Side-chain swaps in a nanobody against a UPF0235 protein

A lone tryptophan marks the binding site on the target, the UPF0235 protein SAMN02745166_02012 from Verrucomicrobiota. It lies on a strand, and the site spreads across neighboring strands, loops and a helix near the C terminus.

Target sequence: MNAENLTQLVVRVTPNARKSEILNWGMDEKGRSVLLLKLGAPPVDGKANTELIQFLAKTLGCSKSQITLLRGEGSRQKVLELPQSAYDKLPAVK

Starting nanobody: EVQLVESGGGLVQPGGSLTLSCAASGFTVSRYVTAWYRQAPGKKRELVAAINFVGVTGYMDSVKGRFTISRDNAKNSVYLQMNSLRAEDTAVYYCARHRPGAGEVDSWGQGTLVTVSS

The two are predicted to dock like this:
Amino acid sequence: MNAENLTQLVVRVTPNARKSEILNWGMDEKGRSVLLLKLGAPPVDGKANTELIQFLAKTLGCSKSQITLLRGEGSRQKVLELPQSAYDKLPAVK
Amino acid sequence: EVQLVESGGGLVQPGGSLTLSCAASGFTVSRYVTAWYRQAPGKKRELVAAINFVGVTGYMDSVKGRFTISRDNAKNSVYLQMNSLRAEDTAVYYCARHRPGAGEVDSWGQGTLVTVSS
Repeated sequence: MNAENLTQLVVRVTPNARKSEILNWGMDEKGRSVLLLKLGAPPVDGKANTELIQFLAKTLGCSKSQITLLRGEGSRQKVLELPQSAYDKLPAVK
Repeated sequence: EVQLVESGGGLVQPGGSLTLSCAASGFTVSRYVTAWYRQAPGKKRELVAAINFVGVTGYMDSVKGRFTISRDNAKNSVYLQMNSLRAEDTAVYYCARHRPGAGEVDSWGQGTLVTVSS
């Protein structure tokens, strides 16, 4: 049984929004593409991280268990790991 | 086979300009982050400029306003326009492709030498 290829996604989150939504792509100082998004959740008690994973799973059509927060648990910029097939569904990715 | 071939390096005087070209093959350049790096003798290779699949660009602070990265999808090529060159811009310049999602380079070109000297 072959595991699906995994890839990393860098995000920058703005919590306390009215609703969760993808804004646009940016770039960080290391040349990584950064997905900018708002989260309809406060930045406390892991609620923003939980909402982030739930929102992406719903938006990209994969399960929450397929999305892993690798870095940035307490930071606005976070690194996630997720299936390549889910990554390919992000806006402007083909 | 993924290949990145740089050209356009040379000797220029301070204040001069050069355009570097990176011809890509084996992949579609508009689907990746492509970047220019440089390495001066005895120094670490450092990121100079990058362009991503939606055309967002980024630059190191010392080149902002002087260098411009661009992409021509029809030619599957990336360019670095370098203006107002300084002696400290002297380096071997490398075209590179980043792995999807990460900032890690997965393919390097052979490099092109830029020498800025009076």

All structures and all gains or losses in binding are computed predictions, unconfirmed by measurement. Numbering runs sequentially along each chain and follows no antibody scheme.

At the start, the binder's CDR2 covers target Trp25, Gly26 and Met27, while its CDR3 reaches target Thr7 and Gly31. Every swap is in the binder. Each mutant is built on and compared with the running best, initially the starting nanobody.

1. What happens with R31Q+G101F, in CDR1 and CDR3? The mutant is expected to be a much weaker binder and is dropped. Binder Arg31 has no lasting contact beforehand, and Gly101 only grazes target Thr7, Gln8, Val10 and Tyr87. A phenyl ring may crowd that spot, but the mutant cannot be placed reliably, so its contacts are unknown.

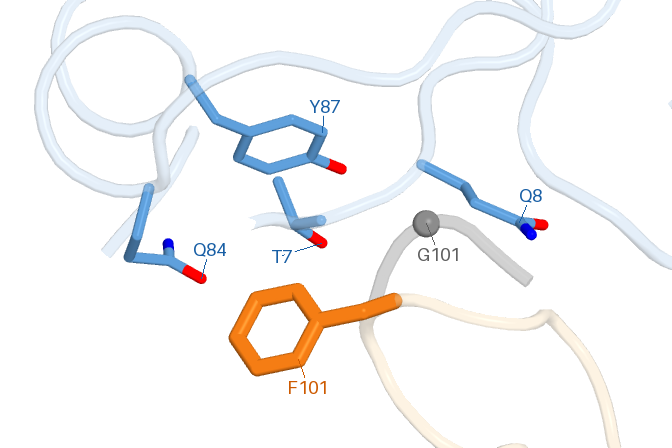
G101F is shown near target Thr7, Gln8 and Tyr87, with the old side chain gray, the new one orange and target residues blue. Here and below, any dashes link polar atoms that lie close in one sampled model; the discussion ignores those that don't recur across predictions.

2. How does CDR3 respond to P100L+G101R? The pair is predicted to diminish binding sharply, so the starting design stays. The backbone hydrogen bond from binder Pro100 to target Thr7 disappears, and Leu100 merely brushes target Tyr87. Binder Arg101 rests against target Thr7 and Tyr87, which apparently does not compensate.

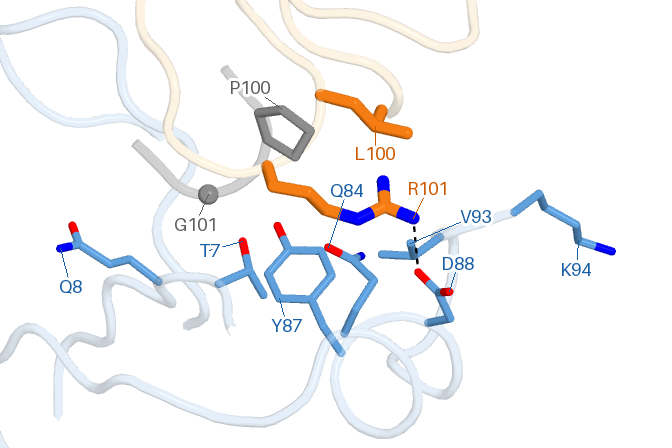
P100L+G101R is shown with target Thr7, Gln8, Tyr87 and Asp88.

3. What does P100R+A102G do in the same loop? It is expected to enhance affinity and becomes the running best. Binder Arg100 keeps the backbone bond to target Thr7 and adds a salt bridge to Asp88 on the target's helix. Binder Gly102, like the alanine before it, makes only light contact. In CDR2, Val54 gains target Ala92, while Phe53 loses target Ser33 and Val93. The new charge pair is a plausible cause, though the swaps are not separated.

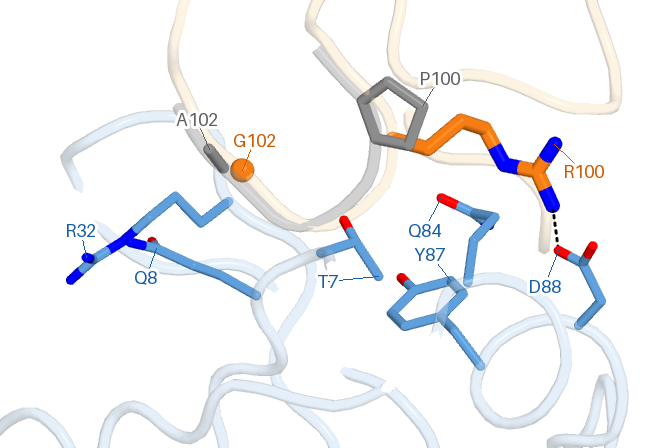
P100R+A102G is shown with target Thr7, Gln8, Arg32 and Asp88.

4. Where does F53I+R99Q land? It scores far below the running best and is discarded. Binder Phe53 lies against target Trp25 and Ala92, whereas Arg99 in CDR3 only skims target Thr7 and Gln8. Isoleucine lacks the broad aromatic face that suits a tryptophan neighbor, which may matter, but no dependable model of the complex emerges.

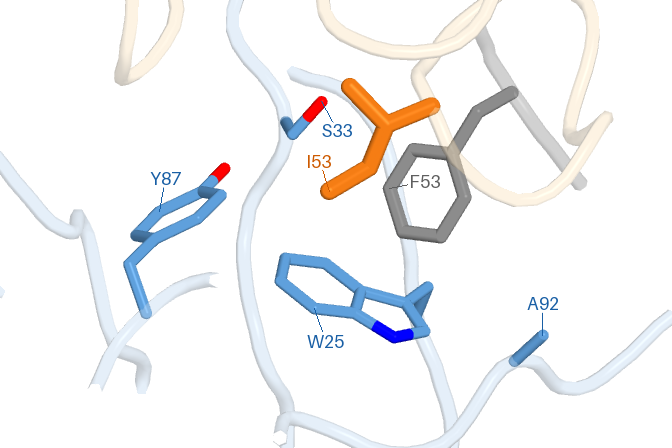
F53I is shown with target Trp25, Ser33, Tyr87 and Ala92.

5. What follows from A50V+N52S in CDR2? The swaps are expected to reduce affinity greatly and are not kept. Binder Ala50 and Asn52 both touch target Met27, and Asn52 hydrogen-bonds to target Ser33 and the Gly26 backbone. The mutant's placement is uncertain. Serine may be too short to bridge those partners, or valine too bulky beside the methionine.

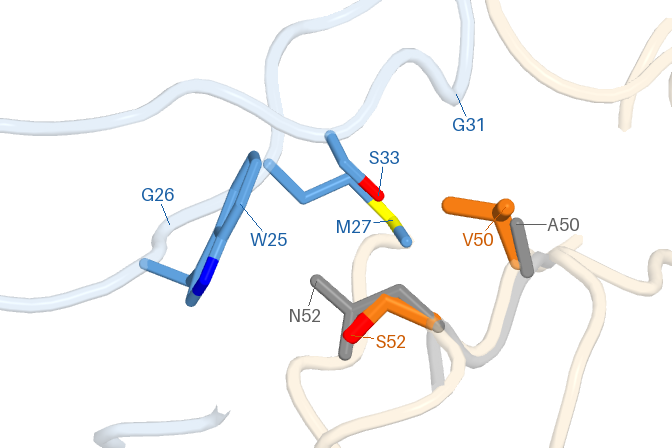
A50V+N52S is laid onto the earlier design's pose, beside target Gly26, Met27 and Ser33.

6. How does V54G+G58M, also in CDR2, compare? It is expected to be a weaker binder, leaving the running best unchanged. Binder Val54 contacts target Trp25, Ala92 and Lys94, and glycine gives all of that up. Binder Met58 gains target Met27 and Glu29, and Phe53 regains target Ser33, but these seem not to repay the lost nonpolar cover.

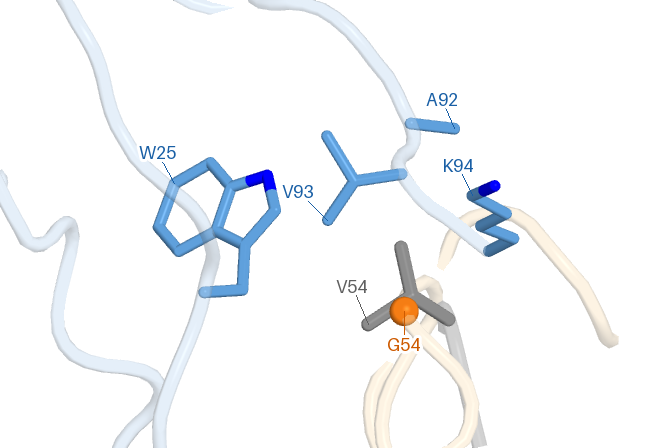
V54G is shown with target Trp25, Ala92, Val93 and Lys94.

7. What is the effect of G101N+G103K in CDR3? The pair is predicted to diminish binding and is set aside. Where the glycines made faint contact, Asn101 hydrogen-bonds to target Thr7, Gln84 and Tyr87, and Lys103 lies along target Lys30 and Arg32. However, binder His98 and Arg100 lose their bonds to target Gly31 and Thr7, and binder Val54 leaves target Ala92. The new contacts may come at the price of shifting the loop.

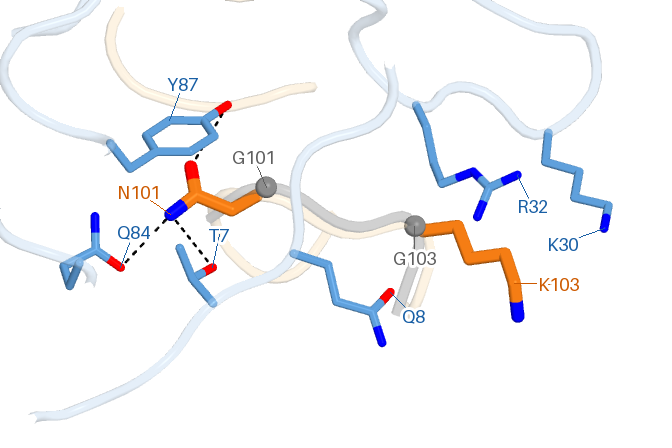
G101N+G103K is shown with target Thr7, Lys30, Arg32, Gln84 and Tyr87.

8. What comes of V54Q+G101P? This mutant scores far below the running best and is dropped. It has no trustworthy bound structure to explain why. Glutamine puts a polar group where valine met target Trp25 and Ala92, and proline restricts a flexible CDR3 backbone, so either could contribute.

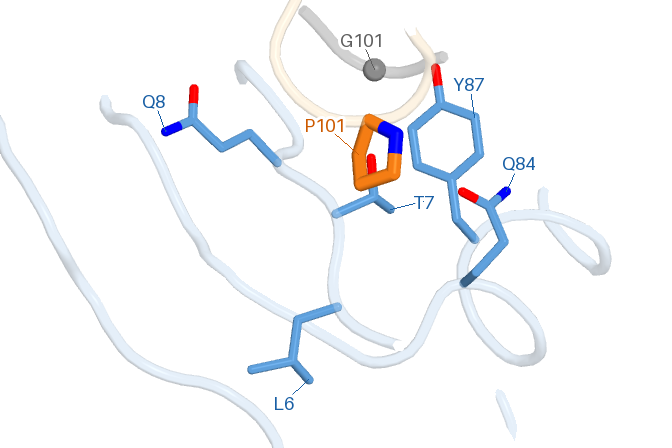
G101P is laid onto the earlier design's pose, beside target Thr7, Gln8 and Tyr87.

9. How does N52Y+G101M fare? It is expected to be a far weaker binder, and neither swap is retained. Tyrosine replaces the compact amide that links target Gly26 and Ser33, while methionine adds bulk near target Thr7 and Tyr87. Crowding is plausible at both places, although the new contacts cannot be assigned.

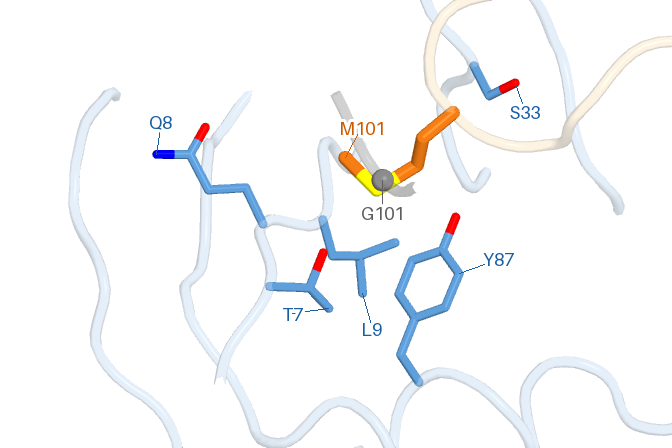
G101M is shown with target Thr7, Gln8, Leu9 and Tyr87.

10. What about V33T+T57M, in CDR1 and CDR2? The pair is predicted to boost binding and gives a new running best. Binder Val33 sits against target Met27, whereas Thr33 only grazes target Met27, Gly31 and Ser33. Binder position 57 stays at the fringe of target Met27. Farther off, binder Gly102 gains a backbone-to-backbone hydrogen bond with target Gln8. The local contacts do not explain the gain, which may be indirect.

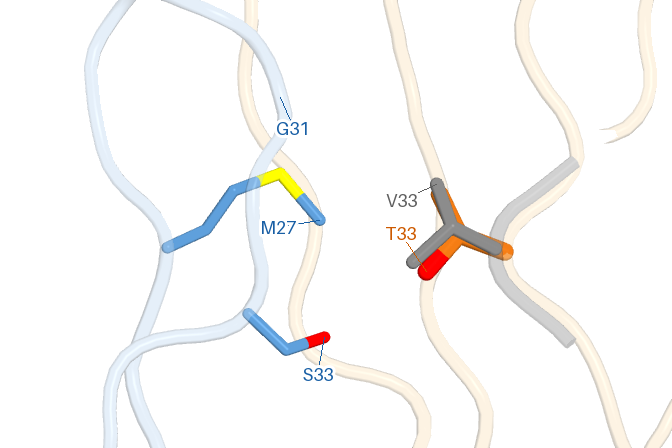
V33T is shown with target Met27, Gly31 and Ser33.

11. What does R100L+G101A do? It is expected to reduce affinity sharply and is discarded. Binder Leu100 loses both the salt bridge to target Asp88 and the backbone bond to target Thr7. Binder Ala101 adds little, and Gly102 lets go of target Gln8. A new bond from binder Arg31 to the backbone of target Lys94 seems insufficient to offset a loosened CDR3.

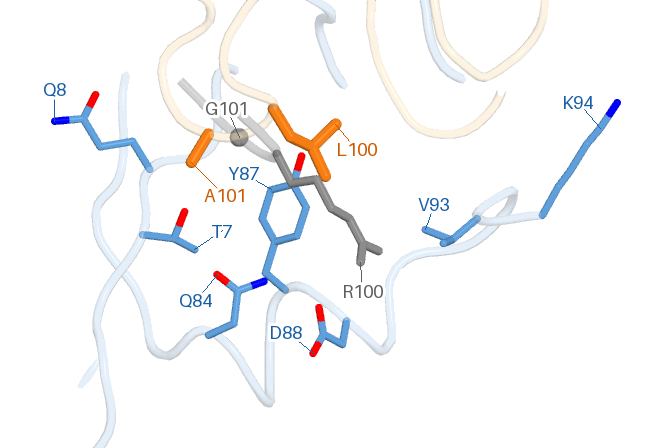
R100L+G101A is shown with target Thr7, Gln8, Tyr87 and Asp88.

12. What if R100P+G102A restores the original CDR3? The mutant scores below the running best, so Arg100 and Gly102 stay. Binder Ala102 keeps the backbone bond to target Gln8 and also nestles against that residue. Binder Pro100, however, bonds to neither Asp88 nor Thr7 of the target, suggesting that the missing arginine is the main cost.

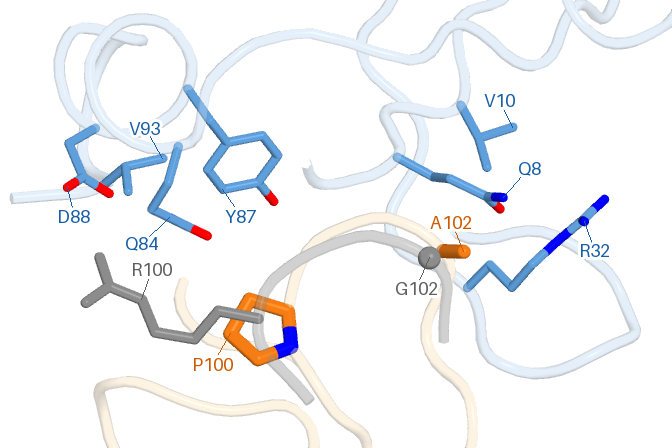
R100P+G102A is shown with target Gln8, Tyr87 and Asp88.

13. Which way does T33D+G101S move the prediction? It is predicted to diminish binding greatly and is not kept. Both positions go from light contact to hydrogen bonding, Asp33 with target Ser33, and Ser101 with target Thr7 and the Gln8 backbone. Meanwhile, binder Arg100 loses its bond to target Thr7, and Phe53 trades target Ala92 for Ser33. Stripping water from a carboxylate and disturbing CDR3 may cost more than the new bonds return.

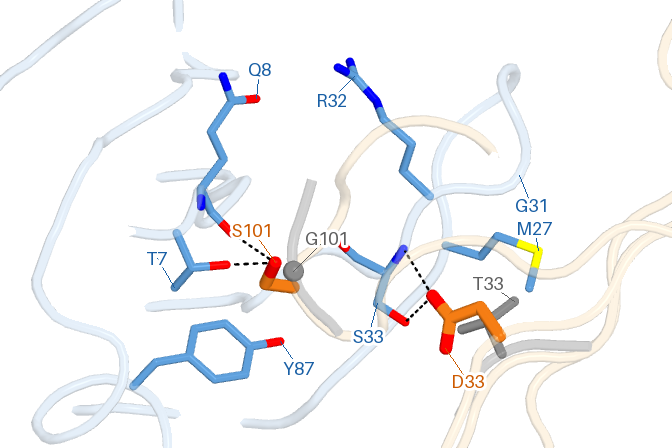
T33D+G101S is shown with target Thr7, Gln8, Met27 and Ser33.

14. How does CDR3 take H98L+G102P? The mutant is expected to be a weaker binder and is dropped. Binder His98 touches target Gly31 and bonds to its backbone, while leucine hardly reaches it. Binder Pro102 loses the backbone bond to target Gln8, perhaps because proline is rigid and has no amide hydrogen to donate.

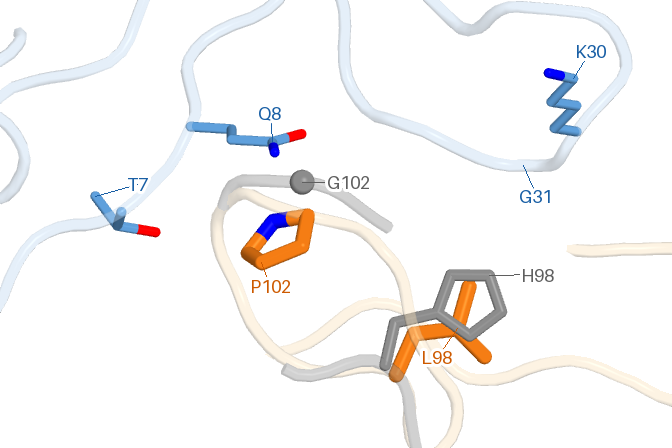
H98L+G102P is shown with target Thr7, Gln8, Lys30 and Gly31.

15. Where does T33V+R100N stand? It scores far below the running best, which is retained. Binder position 33 keeps the same faint contacts. Binder Asn100 preserves the backbone bond to target Thr7 but, being neutral, forms no salt bridge with target Asp88. Binder Gly102 also loses its bond to target Gln8. This again suggests that arginine's charge and reach matter, though the valine may share the blame.

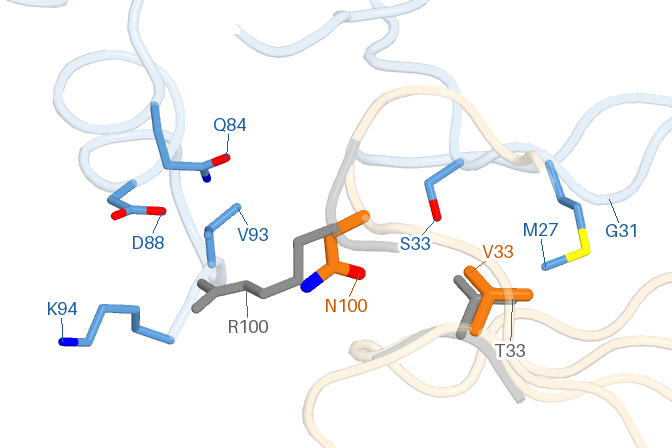
T33V+R100N is shown with target Met27, Ser33 and Asp88.

16. What results from R31W+H98F, in CDR1 and CDR3? The swaps are expected to enhance affinity, and the mutant becomes the running best. Binder Arg31 scarcely meets target Lys94, but Trp31 lies against it, replacing a like charge with a ring well suited to lysine. Binder Phe98 stays against target Gly31 without histidine's hydrogen bond, so a flat ring may be enough there. Either swap could carry the gain.

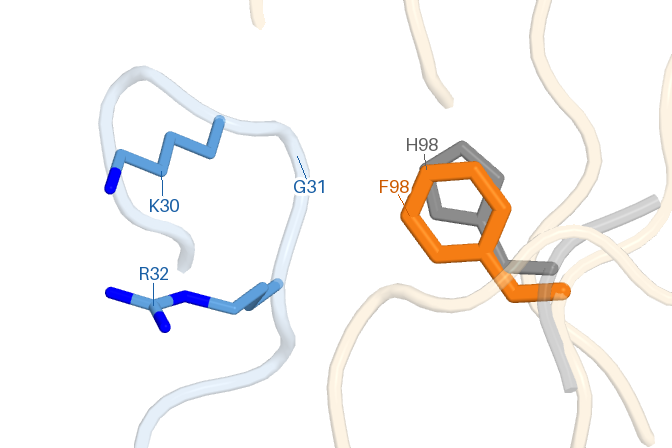
H98F is shown with target Lys30, Gly31 and Arg32.

17. What does F53W+R99Y bring? It is predicted to diminish binding steeply and is set aside. Binder Trp53 keeps contact with target Trp25 and Val93 and bonds to the backbone of target Ala92, but neighboring binder Asn52 loses its bond to target Gly26. Binder Arg99, by now hydrogen-bonded to the backbone of target Leu6, gives way to a tyrosine with no stable contact. These losses may outweigh the additions.

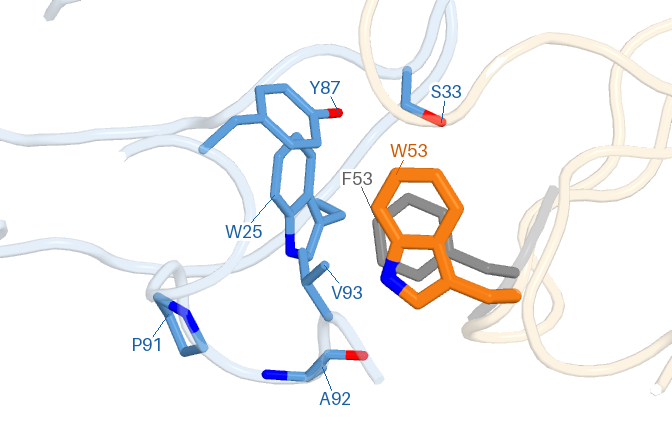
F53W is shown with target Trp25, Ser33, Ala92 and Val93.

The overall best is mutant 16, which carries R31W+V33T+T57M+H98F+P100R+A102G. It is expected to be a much stronger binder than the start, and its interface is predicted with confidence.

Final sequence: EVQLVESGGGLVQPGGSLTLSCAASGFTVSWYTTAWYRQAPGKKRELVAAINFVGVMGYMDSVKGRFTISRDNAKNSVYLQMNSLRAEDTAVYYCARFRRGGGEVDSWGQGTLVTVSS

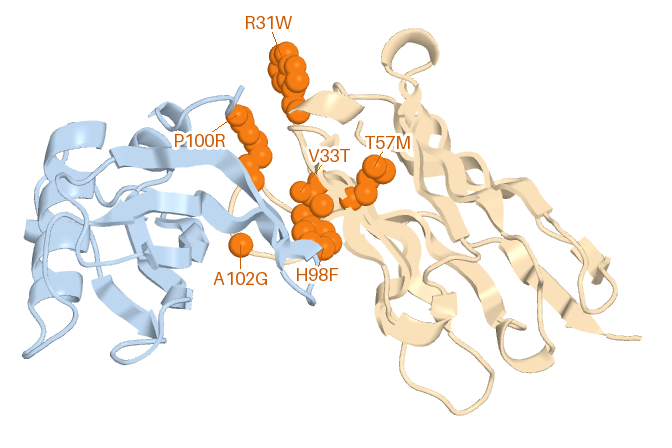
The final complex is shown with the target pale blue, the binder pale orange and side chains that differ from the start as orange spheres.

The predictions favor a binder that holds this target with both CDR2 and CDR3, although paired swaps make each residue's share an inference. In CDR2, they favor small Ala50 beside target Met27, the Asn52 amide between target Gly26 and Ser33, and nonpolar Phe53 and Val54 against target Trp25. In CDR3, they favor a flat ring at 98 over target Gly31, Arg99 at the backbone of target Leu6, a long positive side chain at 100 for target Asp88, and a small residue at 102 whose backbone can pair with target Gln8. In CDR1, an aromatic at 31 appears to suit target Lys94.

The predictions disfavor replacing binder Gly101, since every mutant that does so scores below the running best. They also argue against removing binder Arg100, resizing binder positions 52 to 54, or placing aspartate at 33 or proline at 101 or 102. Added hydrogen bonds are a poor guide to predicted affinity here when existing backbone bonds are lost along the way.